Reshaping a minibinder for an IS200-like transposase

A phenylalanine on one of the target's strands stood out at this site, because it met both a strand and a helix of the 66-residue binder. The target was a transposase IS200-like domain-containing protein.

Target sequence: MANTYIQLYVHIVFSVKARHALIPKRHKTELHQYITGIITKRKQKVIQINSMPDHIHILIGMTPGIALSDLVQSIKIGSTRFINRQGWIAGKFQWQEGFGAFSYSRSQLNTVAAYIENQEEHHSRQTFHEEYLEFLKRFNIPYDAKYVFDLEAPLESPRR

Starting binder: QKVDAVLVQHAKKDGKKVAVITYIEDGKVKKKIVPANNKDVNKVLRSLMKKMAEQVGNAEMVAFYN

Computed backbone of the complex, before any changes:
Amino acid sequence: MANTYIQLYVHIVFSVKARHALIPKRHKTELHQYITGIITKRKQKVIQINSMPDHIHILIGMTPGIALSDLVQSIKIGSTRFINRQGWIAGKFQWQEGFGAFSYSRSQLNTVAAYIENQEEHHSRQTFHEEYLEFLKRFNIPYDAKYVFDLEAPLESPRR
Amino acid sequence: QKVDAVLVQHAKKDGKKVAVITYIEDGKVKKKIVPANNKDVNKVLRSLMKKMAEQVGNAEMVAFYN
């Protein structure tokens, strides 16, 4: 009945493509502000954003106006152009293809936001797959572990 | 149907680039493999996002993903 105030909360994770062209620590606040601008322009709400040199976490309150994959593409395209235009790194910056997306209830928001805020203590797990499994465990999302380990296709490099 | 935790990864299968979309539905791991292009990935993701919107009772988002 009172559905007009219930938001869909989505946590997005994606990684840098090349280990020699990472996000510079001294510029990450400016990058986060730029990405927030991209998301806000599409009328979506950023709840939390943080990054490590090799990956980024974004917690978003989604509303009608853009599909999730199109939003992620806009973030990736816009931030890639921004980083390369700034001359922050010696090489060409690129994001790895793919992303993780996790949905949450309102009661989980504070825990997820704190996890994102404290990224330095959690450090990158190396792959989307490893971070995905850790997130399932941390937030008590049930899954059949037997099938999680039956990956048919090798994952593309060079992500960690 | 409760859909949780969607993961989109790129891979190669039989020499072709594919997207592997892994998600949890009612506690079970499910996967869809589609060609690695935005159109095919979006089609799967729109279906999953609609289910997520239904789970939280957000009628506007359900209508958006129809």

That residue was target Phe99. Binder Val8 and Val6 paired backbone to backbone with target Phe99 and Ala101, while the binder's first helix lay against Phe99, Leu68 and Leu8, and its second covered Met62 through Ala67. All structures and binding outcomes here came from computation, and none was measured. Each round began from the best design so far, the parent sequence, and was judged against it.

Round 1. A59N + E60L altered the second helix, where Ala59 had no lasting contact and Glu60 only grazed target Pro64. In the prediction, the pair seemed to hurt binding badly. The variant could not be placed reliably on the target, so neither change could be singled out, and both were dropped.

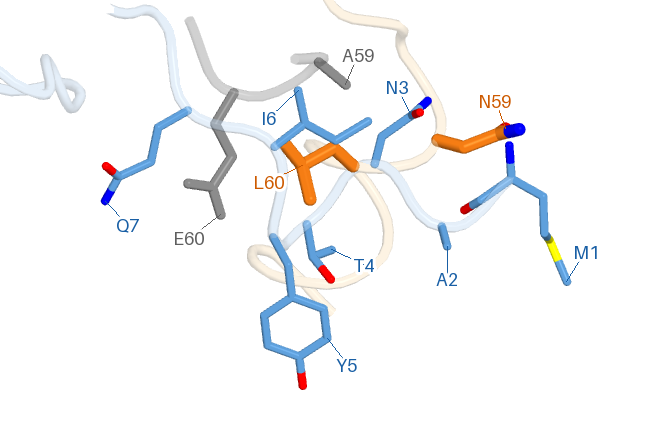
A59N + E60L is overlaid on the parent pose near target Met1 through Gln7, with old side chains gray, new ones orange and target residues blue. Dashes in these pictures mark polar contacts in a single prediction; a bond that most other predictions lack is treated as absent in the text.

Round 2. K17Y + I24V changed the second strand, where Lys17 made no regular contact and Ile24 rested on target Ile141. The predicted effect on binding was neutral. Tyr17 found no steady partner, and the shorter Val24 still reached Ile141, which probably explained the tie. The parent sequence stayed.

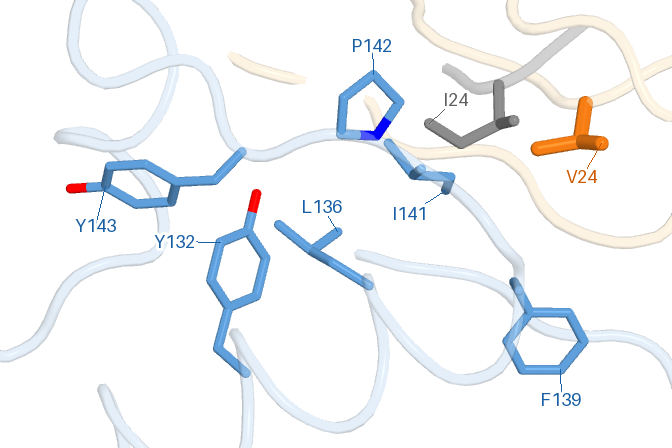
I24V is shown with target Tyr132, Leu136, Phe139 and Ile141.

Round 3. Q9L + Y65F replaced Gln9, a first-strand residue without a steady partner, and Tyr65, which leaned on target Ala67 from the second helix. Predicted affinity decreased relative to the parent sequence, and no dependable bound arrangement emerged. Both changes removed polar groups, but this round could not show which loss mattered.

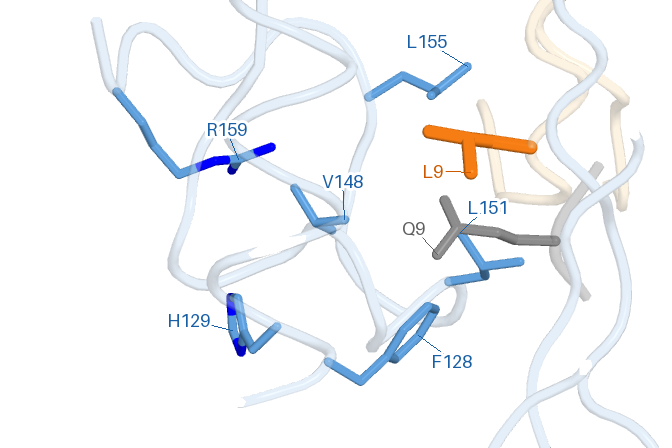
Q9L is shown with target Phe128, His129, Val148 and Leu151.

Round 4. I24V alone trimmed a carbon from the side chain lying against target Ile141. It seemed not to matter for predicted binding and was not kept. Val24 only brushed target Phe139 and Ile141, suggesting that this hydrophobic patch tolerated a looser fit.

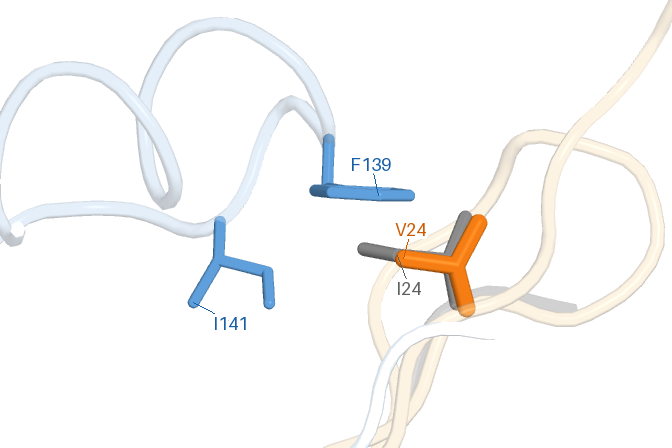
I24V appears beside target Phe139 and Ile141, with the old binder overlaid on the new pose.

Round 5. A5M lengthened a first-strand side chain that touched target Phe102. The computed effect on binding was detrimental. Met5 reached target Ile141 and Pro142 as well as Phe102, but binder Asn58 lost its hydrogen bond to the target's Ile6 backbone, and binder Tyr65 left Ala67. Bulk here may have bought local packing at the expense of the wider fit.

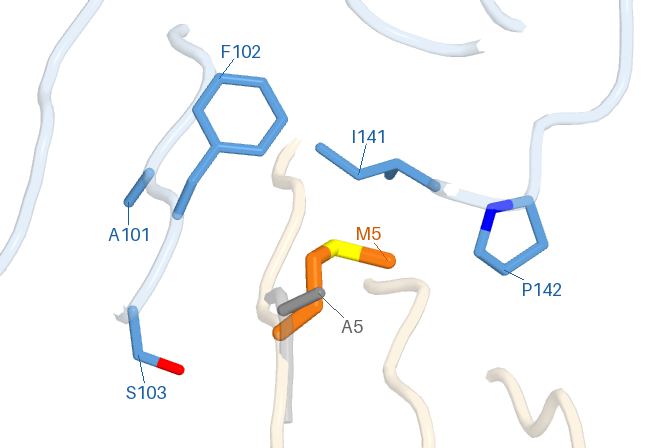
A5M appears with target Phe102, Ile141 and Pro142, with the old binder overlaid on the new pose.

Round 6. M61F put a ring in the second helix, where Met61 nestled against target Met62, Thr63 and Pro64. Modelled affinity fell far below that of the parent sequence. No trustworthy placement was found, so I could only infer that a flexible methionine followed this loop better than a rigid ring.

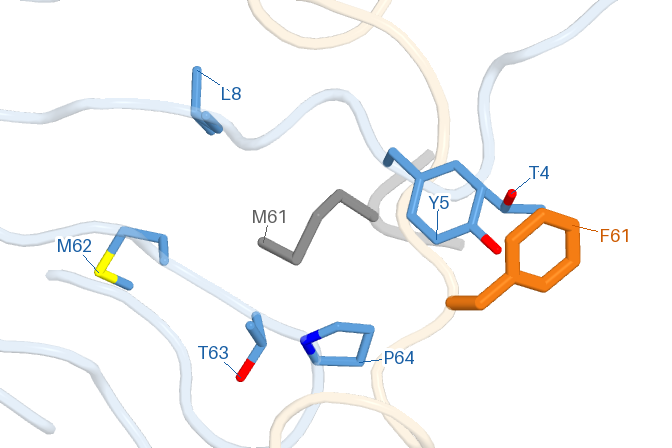
M61F is overlaid on the parent pose near target Leu8, Met62, Thr63 and Pro64.

Round 7. G57L added a side chain in the loop between the helices, where Gly57 had no consistent target contact. The change seemed to hurt predicted binding, and the variant's position on the target was uncertain. Glycine permits backbone turns that other residues resist, and this loop may have needed that freedom.

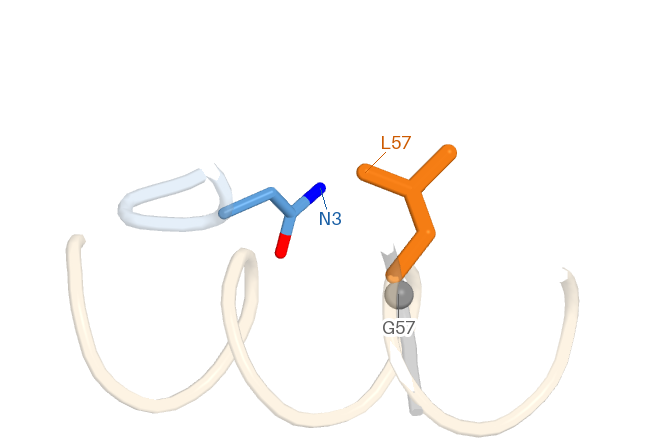
G57L is overlaid on the parent pose near target Asn3.

Round 8. Q9L + I24V revisited the unengaged Gln9 together with Ile24, the neighbor of target Ile141. The expected effect on binding was neutral, and the parent sequence stayed. Val24 held Ile141 and Leu9 met target Tyr147, Val148 and Phe149. Meanwhile binder Val56 moved from target Ile6 to Gln7, and binder Asn58 lost its hydrogen bond, so gains and losses perhaps cancelled. This cast suspicion on Y65F in round 3, although it was never tested alone.

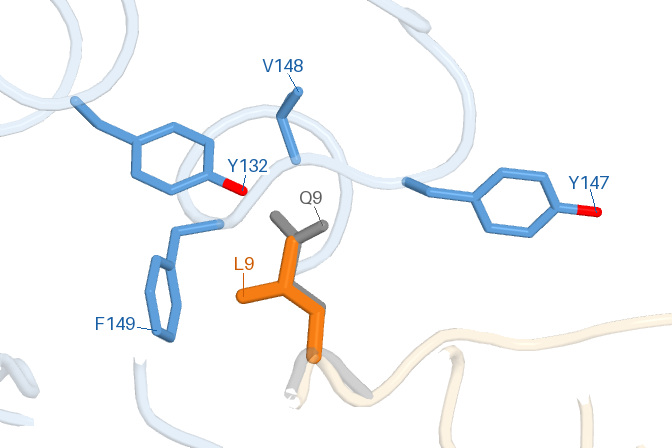
Q9L appears with target Tyr132, Tyr147, Val148 and Phe149, with the old binder overlaid on the new pose.

Round 9. Q9M + K12F made two polar first-strand residues hydrophobic; neither had engaged the target steadily. Computed affinity decreased against the parent sequence. Without a credible model of the complex, there were no contacts to explain the loss or divide the blame.

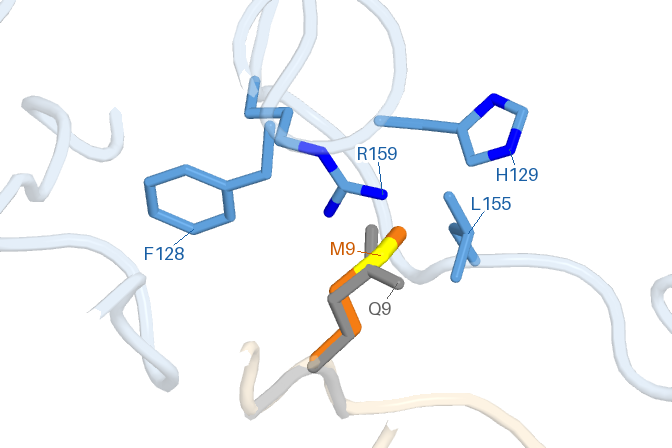
Q9M is overlaid on the parent pose near target Phe128, His129, Leu155 and Arg159.

Round 10. A5G + L7V shrank two first-strand residues, Ala5 against target Phe102 and Leu7 against target Tyr132. The pair seemed to help predicted binding, and this variant became the parent sequence. Gly5 skimmed target Ala101, Phe102, Phe139 and Ile141, while Val7 touched both Phe102 and Tyr132. Binder Ile24 also gained target Asn140, and binder Asn38 gained Gln73. Smaller residues may have let the strand settle closer, and valine generally suits strands, but the credit belonged to the pair.

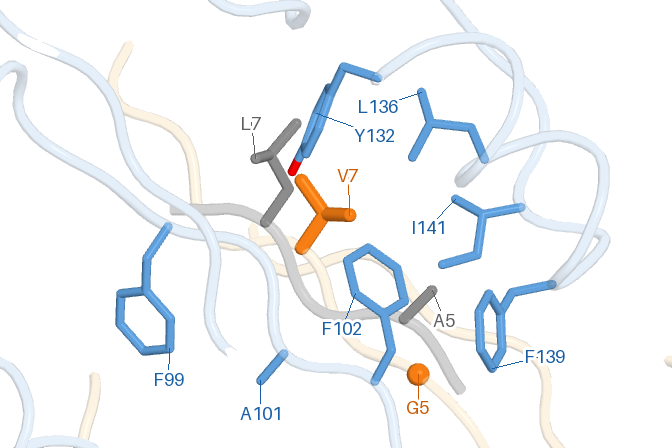
A5G + L7V is shown with target Ala101, Phe102, Tyr132, Phe139 and Ile141.

Round 11. D4L + G57N changed two loop positions. Asp4 hydrogen-bonded through its backbone to target Ser103 and touched Phe139, while Gly57 still had no partner. The predicted effect on binding was detrimental. Leu4 kept those contacts and Asn57 added none, but the binder shifted. Among other exchanges, its His10 gained a hydrogen bond to target Glu97, while its Leu45, Val56 and Met61 lost target Phe99, Leu8 and Met62, respectively. Losing the glycine was a plausible cause, given round 7, though D4L could not be cleared.

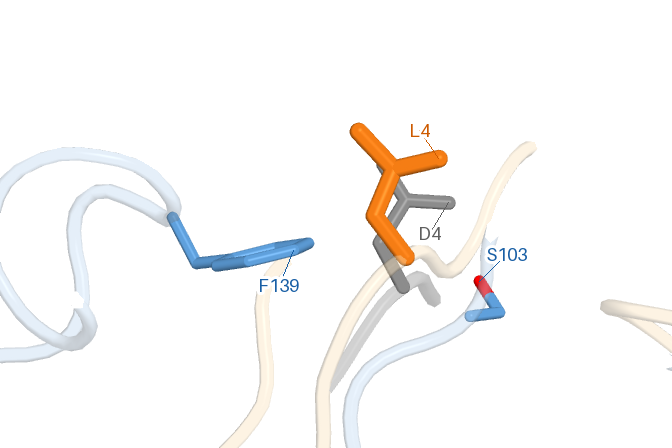
D4L is shown with target Ser103 and Phe139.

Round 12. F64H replaced the second-helix ring that lay across target Pro64, Gly65 and Ile66. Predicted affinity dropped steeply from that of the parent sequence. His64 retained only Pro64, and binder Asn38 lost target Gln73. A smaller, more polar ring apparently made a poor cover for this nonpolar stretch.

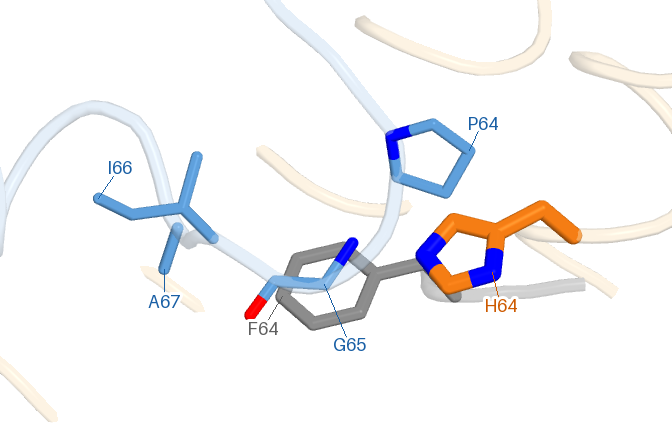
F64H is shown with target Pro64, Gly65, Ile66 and Ala67.

Round 13. N58H changed the loop residue that hydrogen-bonded to the backbone of target Ile6. In the model, it seemed to hurt binding. His58 instead bonded to target Ser103 and lay against Ser103, Tyr104 and Ser105. The binder moved, gaining polar contacts with target Glu97 but losing helix contacts with Gln73, Phe99 and Leu8. Asparagine had probably helped hold it in position.

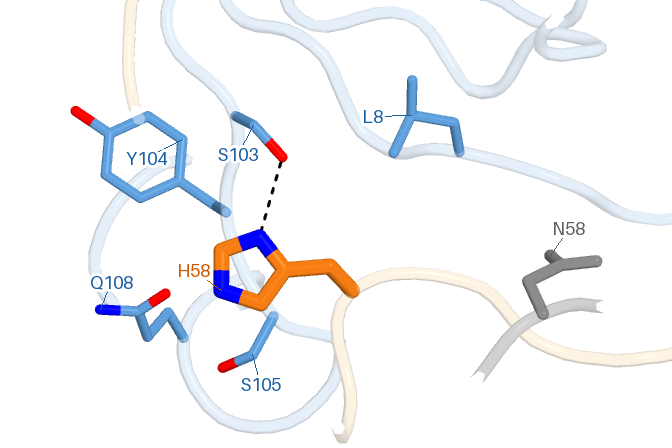
N58H appears with target Ser103, Tyr104 and Ser105, with the old binder overlaid on the new pose.

Round 14. N58Q kept the amide of that same partner of target Ile6 but set it one carbon farther out. The computed effect on binding was strongly detrimental. Gln58 found no stable contact, and the binder shifted, its Val7, Leu45 and Val56 leaving target Tyr132, Phe99 and Leu8. A new hydrogen bond and salt bridge to target Glu97 did not compensate. Reach evidently mattered here as well as chemistry.

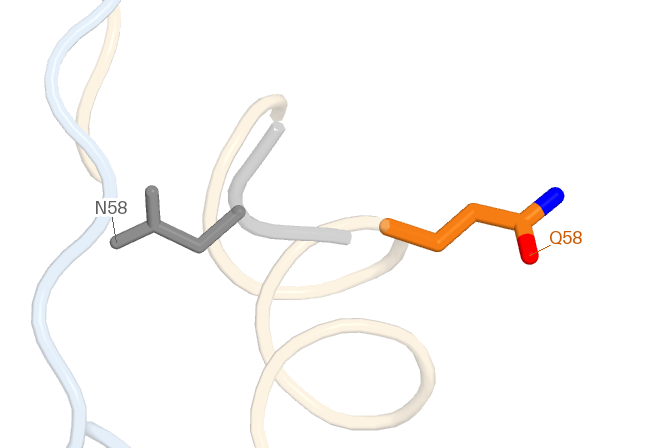
N58Q appears with the old binder overlaid on the new pose and no target residue near enough to draw.

Round 15. V29R put a long, charged side chain on the third strand, where Val29 touched target Pro142. Expected affinity decreased relative to the parent sequence. Arg29 lay against target Tyr143 and bonded to its backbone, and binder Gln9 bonded to the backbone of target Asp144. However, binder Asp4 lost target Ser103 and Phe139, contacts that were perhaps worth more than the new ones.

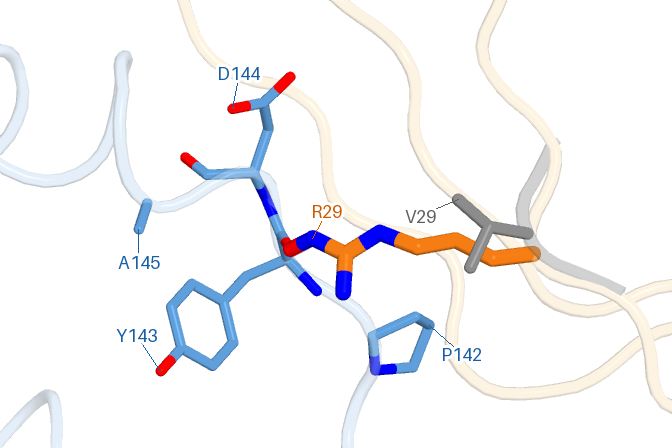
V29R is shown with target Pro142, Tyr143, Asp144 and Ala145.

Round 16. D4Y exchanged the acidic residue just before the first strand, in contact with target Ser103 and Phe139, for an aromatic one. It seemed to help modelled binding and was carried into the parent sequence. Tyr4 preserved the backbone hydrogen bonding to Ser103 but no longer pressed on Phe139, while binder Val56 and Tyr65 lost target Leu8 and Ala67. These contacts did not explain the gain.

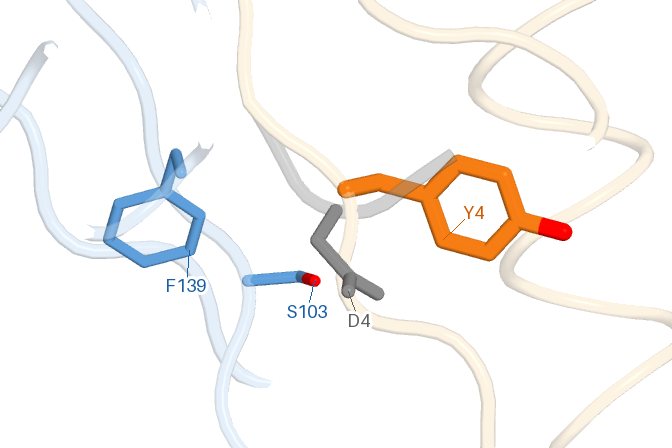
D4Y is shown with target Ser103 and Phe139.

Round 17. I24V was tried in this new background, where Ile24 met target Asn140 and Ile141. Its predicted effect on binding was neutral, so isoleucine stayed. Val24 kept the same neighbors, binder Tyr65 regained target Ala67, and binder Val56 lost Gln7. Either branched hydrophobic residue appeared adequate.

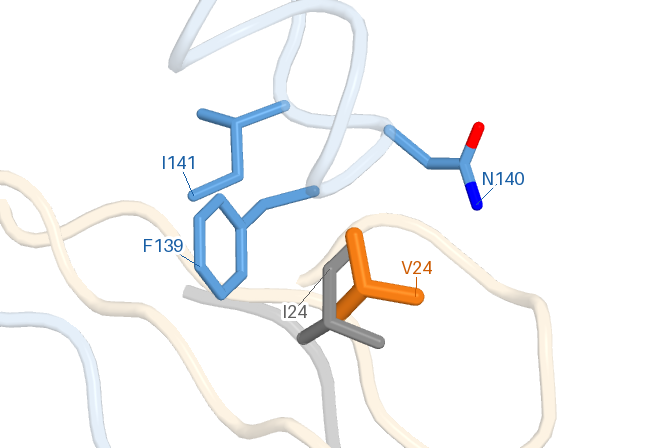
I24V is shown with target Phe139, Asn140 and Ile141.

Round 18. V6Y enlarged the first-strand residue that both touched target Ala101 and paired with its backbone. Predicted affinity increased over the parent sequence, and the change was kept. Tyr6 maintained those interactions and reached target Phe99. Binder Val7, Asn42 and Val56 picked up target Phe102, Ser69 and Leu8, although binder Val8 gave up its packing against Phe99, and binder Val7 and Thr22 lost target Ile141. The likely benefit was aromatic packing added to an intact strand pairing.

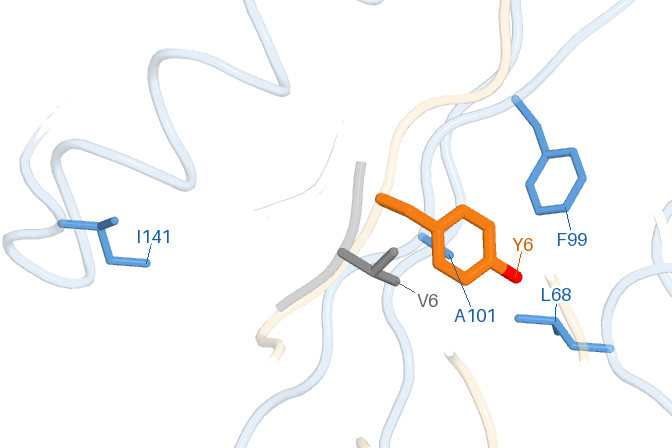
V6Y is shown with target Leu68, Phe99, Ala101 and Ile141.

The best design overall carried D4Y + A5G + V6Y + L7V. It was predicted to bind far better than the starting binder, and its interface was modelled with confidence.

Final binder: QKVYGYVVQHAKKDGKKVAVITYIEDGKVKKKIVPANNKDVNKVLRSLMKKMAEQVGNAEMVAFYN

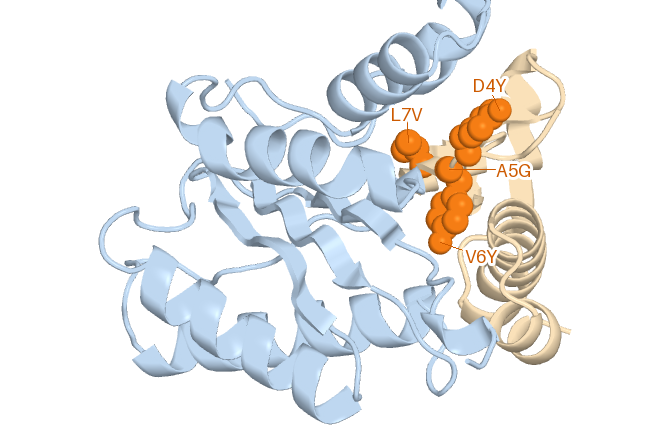
The whole final complex is shown with the target pale blue, the binder pale orange and side chains that differ from the start as orange spheres.

So what did this target want from a binder? The predictions favored backbone pairing from binder positions 4, 6 and 8 to target Ser103, Ala101 and Phe99. Along that stretch they preferred tyrosine at 6, against Phe99, and tyrosine at 4, for less obvious reasons. They also favored glycine at 5 together with valine at 7, the valine ending up among target Phe102, Phe128 and Tyr132. Binder position 24 accepted isoleucine or valine beside target Ile141.

On the helical side, binder Leu45, Met49 and Val56 supplied hydrophobic contacts, though no alternatives were tried. The predictions favored keeping glycine at 57, asparagine at 58 for the target's Ile6 backbone, flexible methionine at 61, and phenylalanine at 64 over target Pro64 through Ala67. Less certainly, they favored tyrosine at 65, which in the final model bonded to the backbone of target Leu68. They argued against bulk at 5 or 57, longer side chains at 58, a rigid ring at 61, a polar ring at 64 and arginine at 29. New contacts tended not to pay when they displaced the strand pairing or the loop's hold on target Ile6.